# Side-chain swaps in an antibody Fv against a bacterial ferredoxin

This site on a bacterial ferredoxin posed a mixed chemical problem. Acidic side chains, which are costly to bury without partners, lay among cysteines and small nonpolar patches, spread over helices and loops. All structures and outcomes here came from calculation, and none from experiment.

Target sequence: MNNQKPSEPDVELADCIECGVCADLCPDVFEMTDAGYVRVIPQPVYPKDCVDEAIKHCPADCIRWNPQAPAGDES

Starting Fv: VH: QVQLQQSGAELVRAGSSVKMSCKASGYTFTDYLMNWVKQRPGQGLEWIGYILPYIGVASYNEKFKGKTTLTVDRSSSTAYMQLRSLTSEDAAVYFCARLPTRRDDGKKFGFDSWGQGTTLTVSS VL: DIQMTQTTSSLSASLGDRVTISCRASQDISNKLNWYQQKPDGTVKLLIYYTNKLQSGVPSRFSGSGSGTDYSLTISNLEHEDIATYFCQQLSKLPWTFGGGTKLEIK

Modelled complex:
């Protein structure tokens, strides 16, 4: 019914303007590659607070939580 | 009313440094990128870099990395730009301009508020 | 770096005219293209963002179009207040870059 789902961040590279804000706000999760685009660093647990800040401040709105399982009811 | 008020005109000797300011009002200073733009006569507009006031981290156009330092004072809602080792090539009008982040009505990405500009003159 | 080219550096038109200002990018910028107006006193404001989105408070006689590498700003029913220089800007890749500007005079 209501499910906690494991989530990982996802970057829509087609929307990305390569500004680097997310890598600055959350360097354990986001890095700028040598090619200039953003990569998500795999983590056993993603720190929600800094990922949420990266989403909030992304000028291109290109970052989201990508659910790995169906969402249930919400609290 | 969003307002970006820049410091007054500067006349500075070649080889020295200058620090100019951009005071923001009418919005939440820490939620927007602050950009700096150079305009030389006949040269158009060049993007220098931005600073994210929330954490004080800056990103620079490679052309300006050795020339400029961007900082903020969050308590006064003021952004600063320092230019060092001034030459005649640095004489220009300098603007601050904010870039909105994500908004309720979708993606908005343009410099939607600009300061009035600070004129820098460099003397030999 | 992405070069932004406005081949017309100045143009002259009459009150009530319709003008089109062109801007070309050196590579595809995926509609991440803005237009700015700089008045003769030096003040700058955003007119159009994301190719064709009208900024709040900007008259509807301004419009934008284009895709890929080719973009344009159209000003209908020119008014005296439209005397200005117009710049395009790409926000696709750092460093963000501007066109050289097109100065509009009204005769």
């Amino acid at each position: 019914m209501n499910n906690q789902k494991p989530s990982e961040p996802d970057v829509e590279l087609a929307d990305c303007i390569e500004c680097g804000v997310c890598a600055d706000l959350c360097p354990d999760v986001f890095e700028m590659t040598d090619a200039g685009y953003v990569r998500v660093i795999p983590q056993p647990v993603y720190p929600k607070d800094c990922v949420d800040e990266a989403i909030k401040h992304c000028p291109a709105d290109c970052i989201r939580w990508n659910p790995q399982a169906p969402a249930g009811d919400e609290s | 009313q969003v307002q970006l008020q820049q410091s007054g005109a500067e006349l500075v000797r070649a080889g020295s440094s200058v620090k100019m300011s951009c005071k923001a009002s009418g919005y939440t200073f820490t939620d927007y990128l602050m950009n700096w733009v150079k305009q030389r006569p006949g040269q158009g507009l060049e993007w220098i870099g931005y600073i994210l006031p929330y954490i004080g981290v800056a990103s620079y156009n490679e052309k300006f990395k050795g020339k400029t330092t961007l900082t903020v004072d969050r308590s006064s809602s003021t952004a600063y730009m320092q230019l060092r080792s001034l030459t005649s090539e640095d004489a220009a009008v300098y603007f601050c301009a904010r870039l909105p982040t994500r908004r309720d009505d979708g993606k908005k990405f343009g410099f939607d508020s600009w300061g009035q500009g600070t004129t820098l003159t460099v003397s030999s | 770096d992405i070069q932004m080219t406005q081949t017309t550096s100045s143009l002259s038109a009459s009150l009530g005219d319709r003008v089109t200002i062109s801007c070309r990018a050196s590579q595809d910028i995926s509609n991440k293209l803005n237009w700015y107006q700089q008045k003769p006193d030096g003040t700058v404001k955003l007119l159009i963002y994301y190719t064709n989105k009208l900024q709040s408070g900007v008259p509807s006689r301004f419009s934008g179009s284009g895709s890929g590498t080719d973009y344009s700003l159209t000003i209908s029913n020119l008014e005296h207040e439209d005397i200005a220089t117009y710049f395009c800007q790409q926000l696709s890749k750092l460093p963000w870059t501007f066109g050289g500007g097109t100065k509009l005079e009204i005769k």

The prefixes H: and L: mark the binder's heavy and light chains, each numbered sequentially, and unprefixed residues belong to the target. Each mutant was made from the working design, the best found up to that point, and compared with it.

## 1. H:Y50F

H:Y50F was predicted to be tolerated, with no clear gain, and was not kept. In CDR-H2, H:Tyr50 had hydrogen-bonded to the Cys19 backbone and rested against Val21. Phenylalanine lost that bond but lay against both residues, suggesting that the hydroxyl was dispensable.

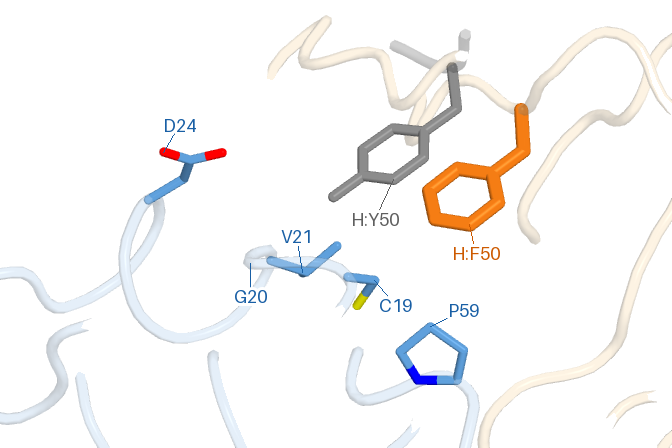
H:Y50F near Cys19 and Val21, with the old side chain gray, the new one orange and target residues blue. Only one of the repeated predictions is pictured each time, with dashes for its possible hydrogen bonds; the text goes by what most predictions agree on, which may be fewer bonds.

## 2. H:D31N, H:Y50F, H:P100S

Together, H:D31N, H:Y50F and H:P100S were predicted to strengthen binding, and this mutant became the working design. H:Asn31 in CDR-H1 gave up aspartate's salt bridge to Lys56, H:Phe50 again covered Cys19 and Val21, and H:Ser100 only grazed Pro59, as proline had. Further along CDR-H3, H:Arg102 and H:Arg103 gained hydrogen bonds to the backbone of Pro59 and Lys56, respectively. The loop may have settled better, but no single swap could be credited.

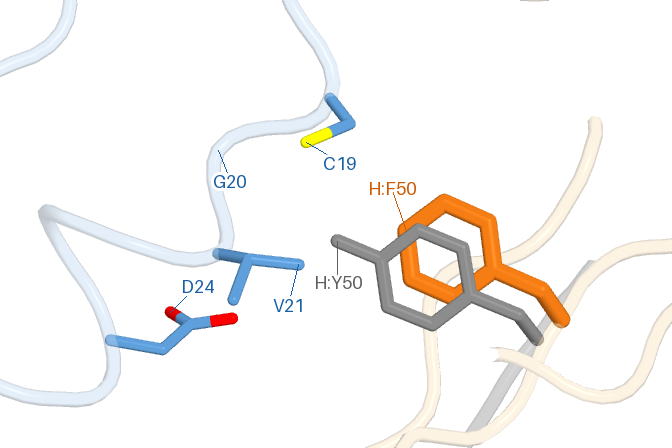
H:Y50F beside Cys19, Gly20, Val21 and Asp24.

## 3. H:L33Y, H:F50Y, H:T101S

Combining H:L33Y, H:F50Y and H:T101S was predicted to destabilize the complex severely. The mutant could not be placed reliably on the target. H:Leu33 in CDR-H1 had fitted against Val21 and Pro59, where tyrosine may have been too bulky, though the other swaps could have contributed.

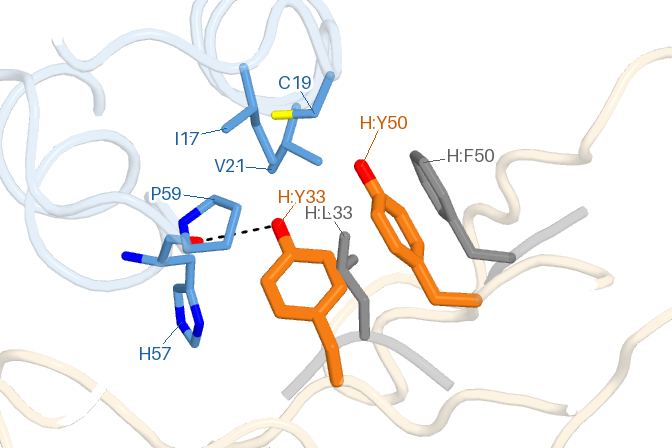
H:L33Y and H:F50Y near Cys19, Val21 and Pro59.

## 4. H:L33S

On its own, H:L33S was predicted to be very damaging. No dependable pose emerged. Small, polar serine probably could not replace leucine's nonpolar contact with Val21 and Pro59.

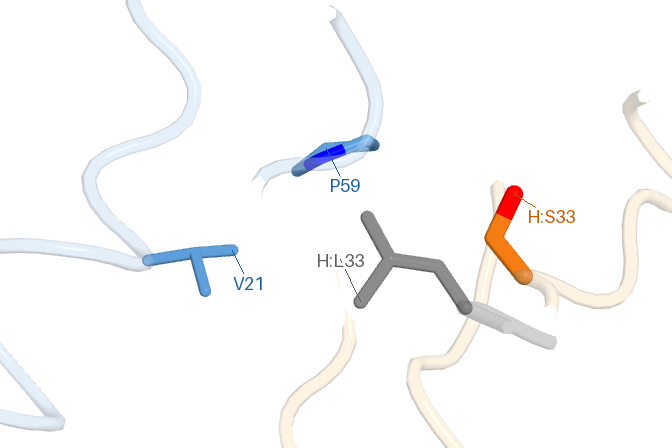
H:L33S beside Val21 and Pro59.

## 5. H:F50Y, H:S100P, H:D105P

H:F50Y, H:S100P and H:D105P were predicted to weaken binding greatly. The binding geometry became uncertain. H:Ser100 had hardly reached Pro59 and H:Asp105 had no lasting target contact, so contacts explained little. Two added prolines may have restricted the shape of CDR-H3.

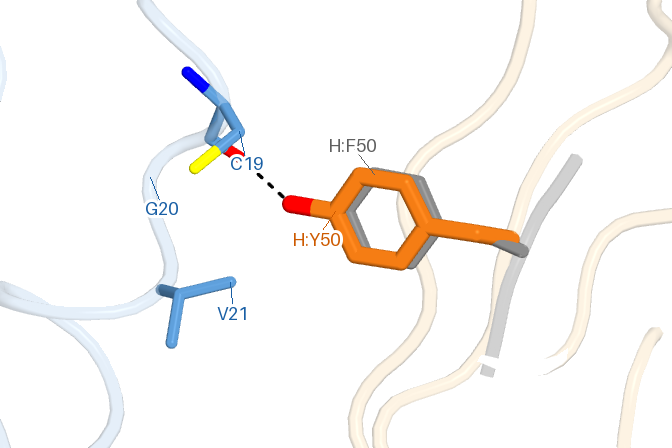
H:F50Y beside Cys19, Gly20 and Val21.

## 6. H:F50Y, L:K93G, L:L94H

The mutant carrying H:F50Y, L:K93G and L:L94H was predicted to impair binding. Its placement was doubtful. H:Phe50 and the CDR-L3 residue L:Leu94 had both met Cys19, while L:Lys93 had skimmed Ile17, Glu18 and Ala35. More polar neighbours for Cys19 or a looser loop could have been responsible.

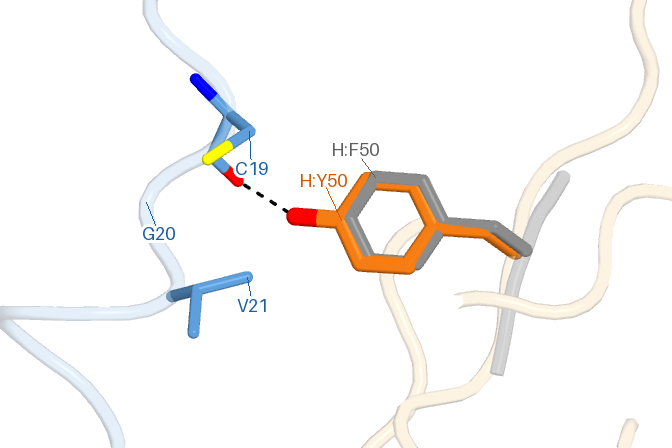
H:F50Y with Cys19, Gly20 and Val21.

## 7. H:F109I

H:F109I was predicted to stabilize the complex and was carried forward. Phenylalanine at this CDR-H3 position had contacted Ile17, whereas isoleucine reached both Ile17 and Pro59. A branched aliphatic side chain apparently fitted between these nonpolar residues better than a flat ring.

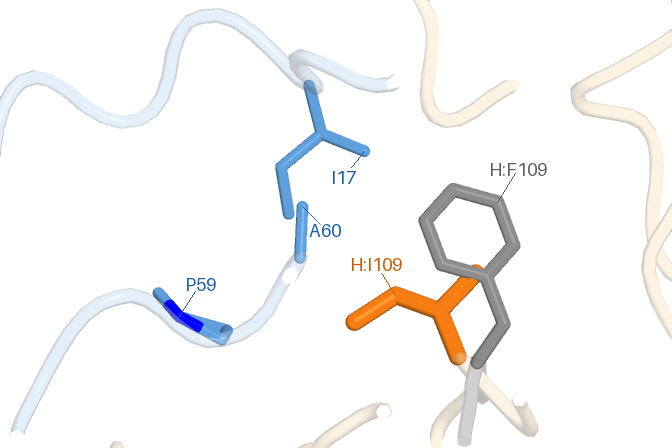
H:F109I near Ile17, Pro59 and Ala60.

## 8. L:L94N

Binding was predicted to improve with L:L94N, which joined the working design. Leucine had leaned on Cys19. Asparagine instead lay against Glu18 and hydrogen-bonded to its backbone, while neighbouring L:Lys93 gained a salt bridge to Glu18. A small amide seemed to suit this polar stretch of loop.

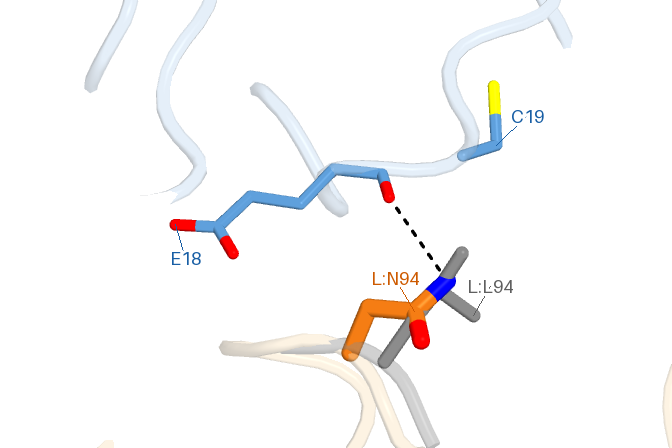
L:L94N beside Glu18 and Cys19.

## 9. H:T30N, L:L91V

The pair H:T30N and L:L91V was predicted to weaken binding. H:Asn30 in CDR-H1 brushed His57, as threonine had. In CDR-L3, the shorter L:Val91 kept leucine's faint contact with Ile17 but lost that with Cys16. H:Arg102 even gained a hydrogen bond to the Ala60 backbone, so the contacts did not account for the decline.

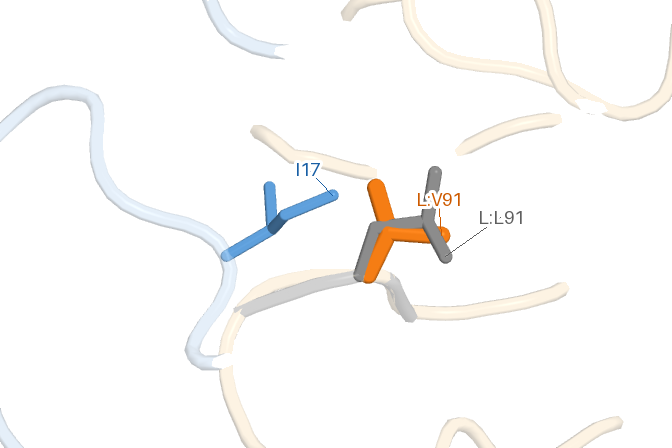
L:L91V beside Ile17.

## 10. H:L33P, H:Y54W, L:K32L

H:L33P, H:Y54W and L:K32L were predicted to be highly damaging in combination. No trustworthy pose was found. Proline replaced the leucine against Val21 and Pro59, and tryptophan enlarged a CDR-H2 ring that had met Leu25, Glu53 and His57. In CDR-L1, leucine could not supply the hydrogen bonds from the L:Lys32 amine to the Ala14 and Cys16 backbone. Any of these could have mattered.

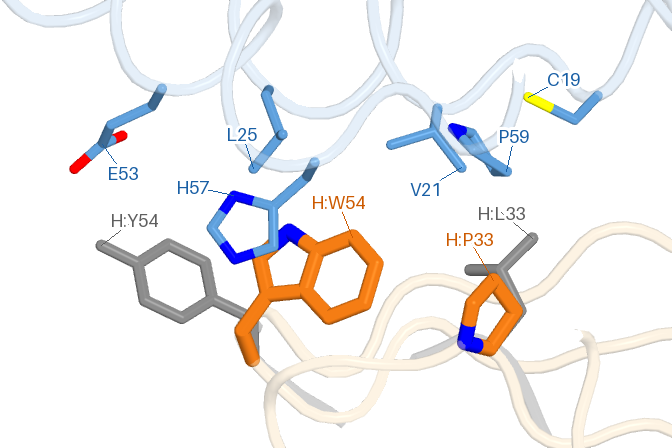
H:Y54W and H:L33P, laid onto the earlier design's pose, near Val21, Leu25, Glu53, His57 and Pro59.

## 11. H:S59G, H:T101G, H:R102Q

Swapping in H:S59G, H:T101G and H:R102Q was predicted to impair binding sharply. H:Gly59 lost a marginal contact with Cys19, and H:Gly101 lost threonine's hydrogen bond to the Pro59 backbone. H:Gln102 turned to Ile55 and Asp61, abandoning arginine's salt bridge to Asp15 and its backbone bond to Pro59. With H:Ile109 also leaving Pro59, CDR-H3 seemed to have lost much of its hold.

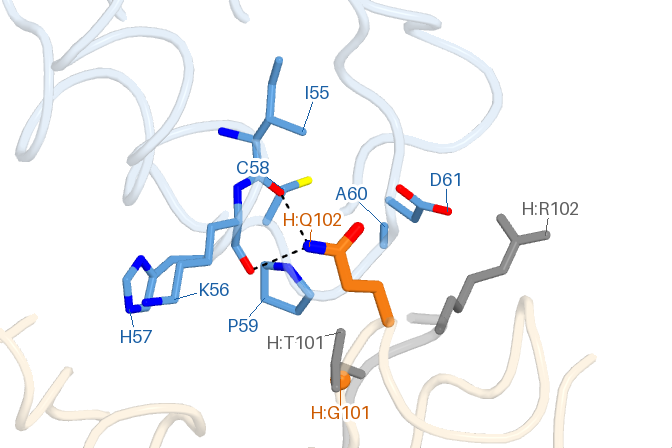
H:R102Q and H:T101G near Ile55, Pro59, Ala60 and Asp61.

## 12. H:R103Q, H:I109Y

A large loss of stability was predicted for the complex with H:R103Q and H:I109Y. The pose was unresolved. H:Arg103 had formed a salt bridge with Asp61 and a hydrogen bond to the Ile55 backbone. Glutamine removed its charge, while tyrosine may have crowded the space between Ile17 and Pro59. The two effects could not be separated.

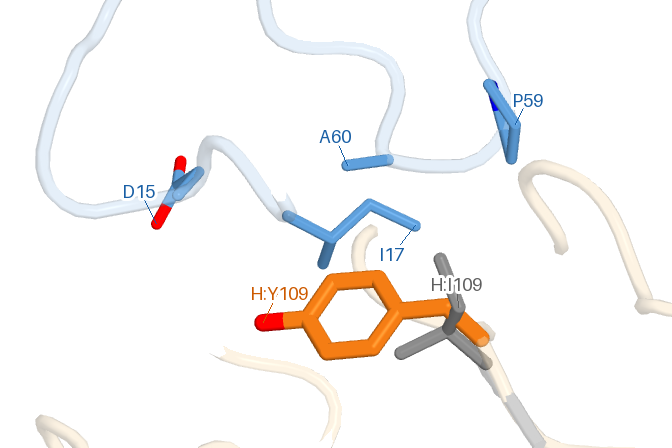
H:I109Y near Asp15, Ile17, Pro59 and Ala60.

## 13. H:F50D, L:K32Q

H:F50D with L:K32Q was predicted to weaken binding drastically. The model settled on no credible arrangement. Aspartate put a negative charge where a ring had covered Cys19 and Val21, and glutamine removed a positive one beside Asp15 and the Ala14 and Cys16 backbone. Both plausibly clashed with the needs of this acidic site.

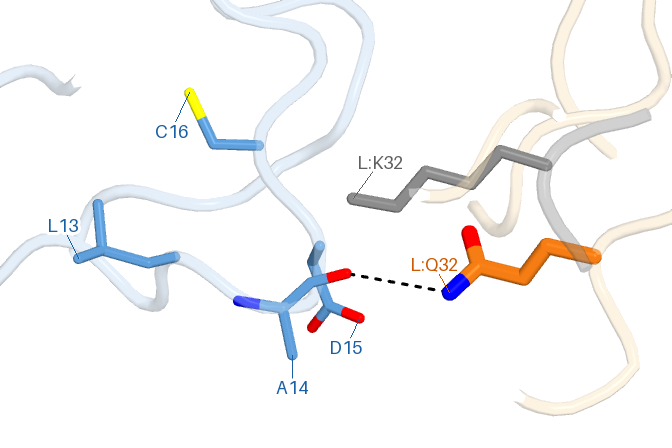
L:K32Q beside Ala14, Asp15 and Cys16.

## 14. L:W96I

The single swap L:W96I was predicted to destabilize the complex strongly. In CDR-L3, tryptophan had covered Ile17 and Cys19 and hydrogen-bonded to the Ile17 backbone. Isoleucine held no persistent contact, and the pose shifted. Being nonpolar was evidently insufficient without the indole's reach and NH donor.

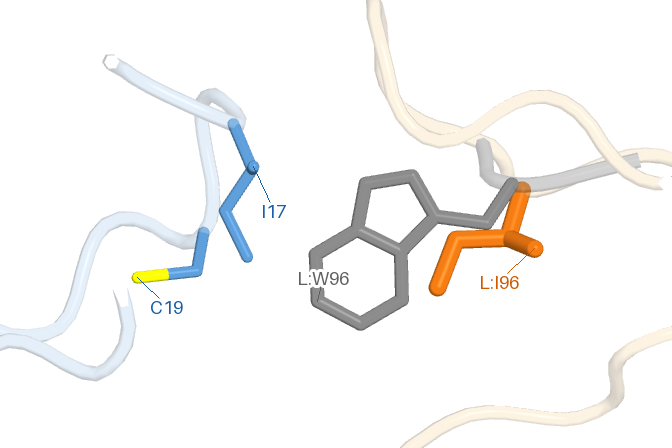
L:W96I beside Ile17 and Cys19.

## 15. H:F50Y, H:L52I, H:R102Q

H:F50Y, H:L52I and H:R102Q were together predicted to impair binding severely. H:Tyr50 regained its bond to the Cys19 backbone, and H:Ile52 in CDR-H2 traded Leu25 for Val21 and Asp24. H:Gln102 bonded to the Pro59 and Ala60 backbone but lacked the Asp15 salt bridge. That loss, shared with mutant 11, suggested that the charge mattered, although H:R102Q was never tried alone.

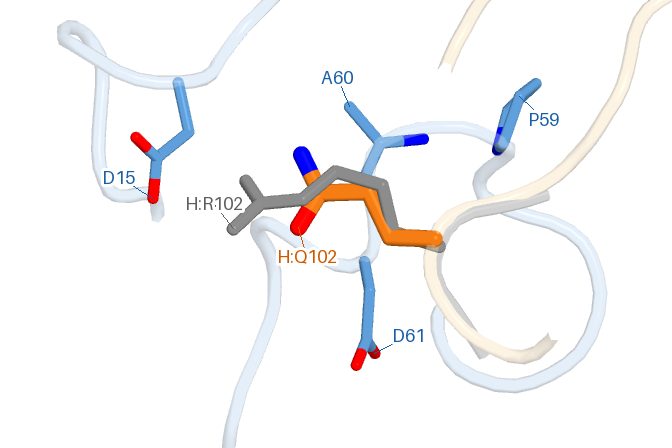
H:R102Q near Asp15, Pro59, Ala60 and Asp61.

## 16. H:Y54F

H:Y54F was predicted to leave binding essentially unchanged, so tyrosine stayed. Phenylalanine kept the contacts with Leu25, Glu53 and His57 and lost the hydrogen bond to Glu53. The ring seemed to matter more than its hydroxyl.

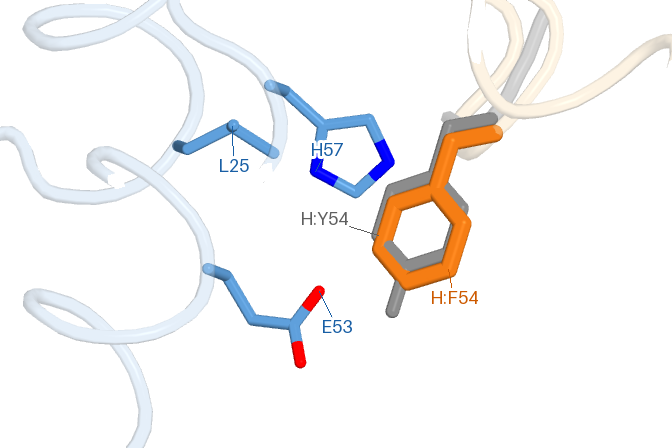
H:Y54F beside Leu25, Glu53 and His57.

## 17. H:V57S, H:T101S

H:V57S and H:T101S were predicted to be advantageous, and both were kept. In CDR-H2, H:Ser57 added a hydrogen bond to Asp24, which valine had merely touched. H:Ser101 lost threonine's bond to the Pro59 backbone, while H:Arg102 gained one to the Ala60 backbone and H:Arg103 lost its own to Ile55. Giving Asp24 a polar partner was a plausible benefit, but neither swap was isolated.

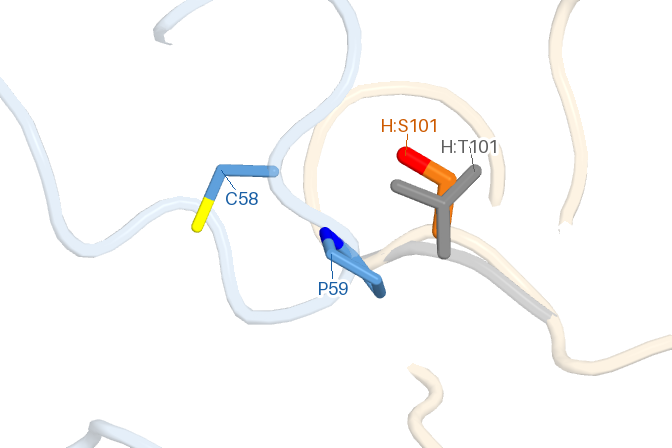
H:T101S beside Cys58 and Pro59.

## The final design and the target's preferences

Mutant 17 was the best overall, with a confidently modelled interface and much stronger predicted binding than the start. It carried H:D31N, H:Y50F, H:V57S, H:P100S, H:T101S, H:F109I and L:L94N.

Final Fv: VH: QVQLQQSGAELVRAGSSVKMSCKASGYTFTNYLMNWVKQRPGQGLEWIGFILPYIGSASYNEKFKGKTTLTVDRSSSTAYMQLRSLTSEDAAVYFCARLSSRRDDGKKIGFDSWGQGTTLTVSS VL: DIQMTQTTSSLSASLGDRVTISCRASQDISNKLNWYQQKPDGTVKLLIYYTNKLQSGVPSRFSGSGSGTDYSLTISNLEHEDIATYFCQQLSKNPWTFGGGTKLEIK

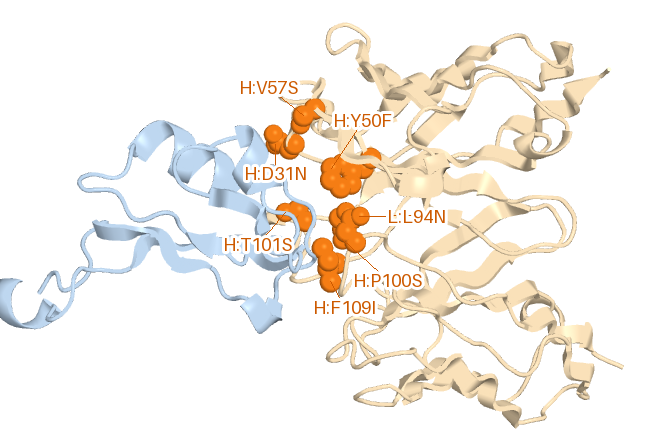
The whole final complex, with the target pale blue, the binder pale orange and side chains that differ from the start as orange spheres.

The predictions favored closely fitted nonpolar side chains over Ile17, Cys19, Val21 and Pro59. Single swaps supported H:Leu33, H:Ile109 and L:Trp96 most directly. At H:50, and at H:54 against Leu25 and His57, the predictions accepted a six-membered aromatic ring without its hydroxyl.

Around these, they favored donors and positive charges: L:Asn94 and L:Lys93 at Glu18 and, on evidence from combined swaps only, H:Ser57 at Asp24, H:Arg102 at Asp15, H:Arg103 near Asp61 and L:Lys32 at the Ala14 and Cys16 backbone. They argued against replacing H:Leu33 or L:Trp96 and, less certainly, against neutralizing H:Arg102, H:Arg103 or L:Lys32, placing an acid at H:50, or adding prolines to CDR-H3.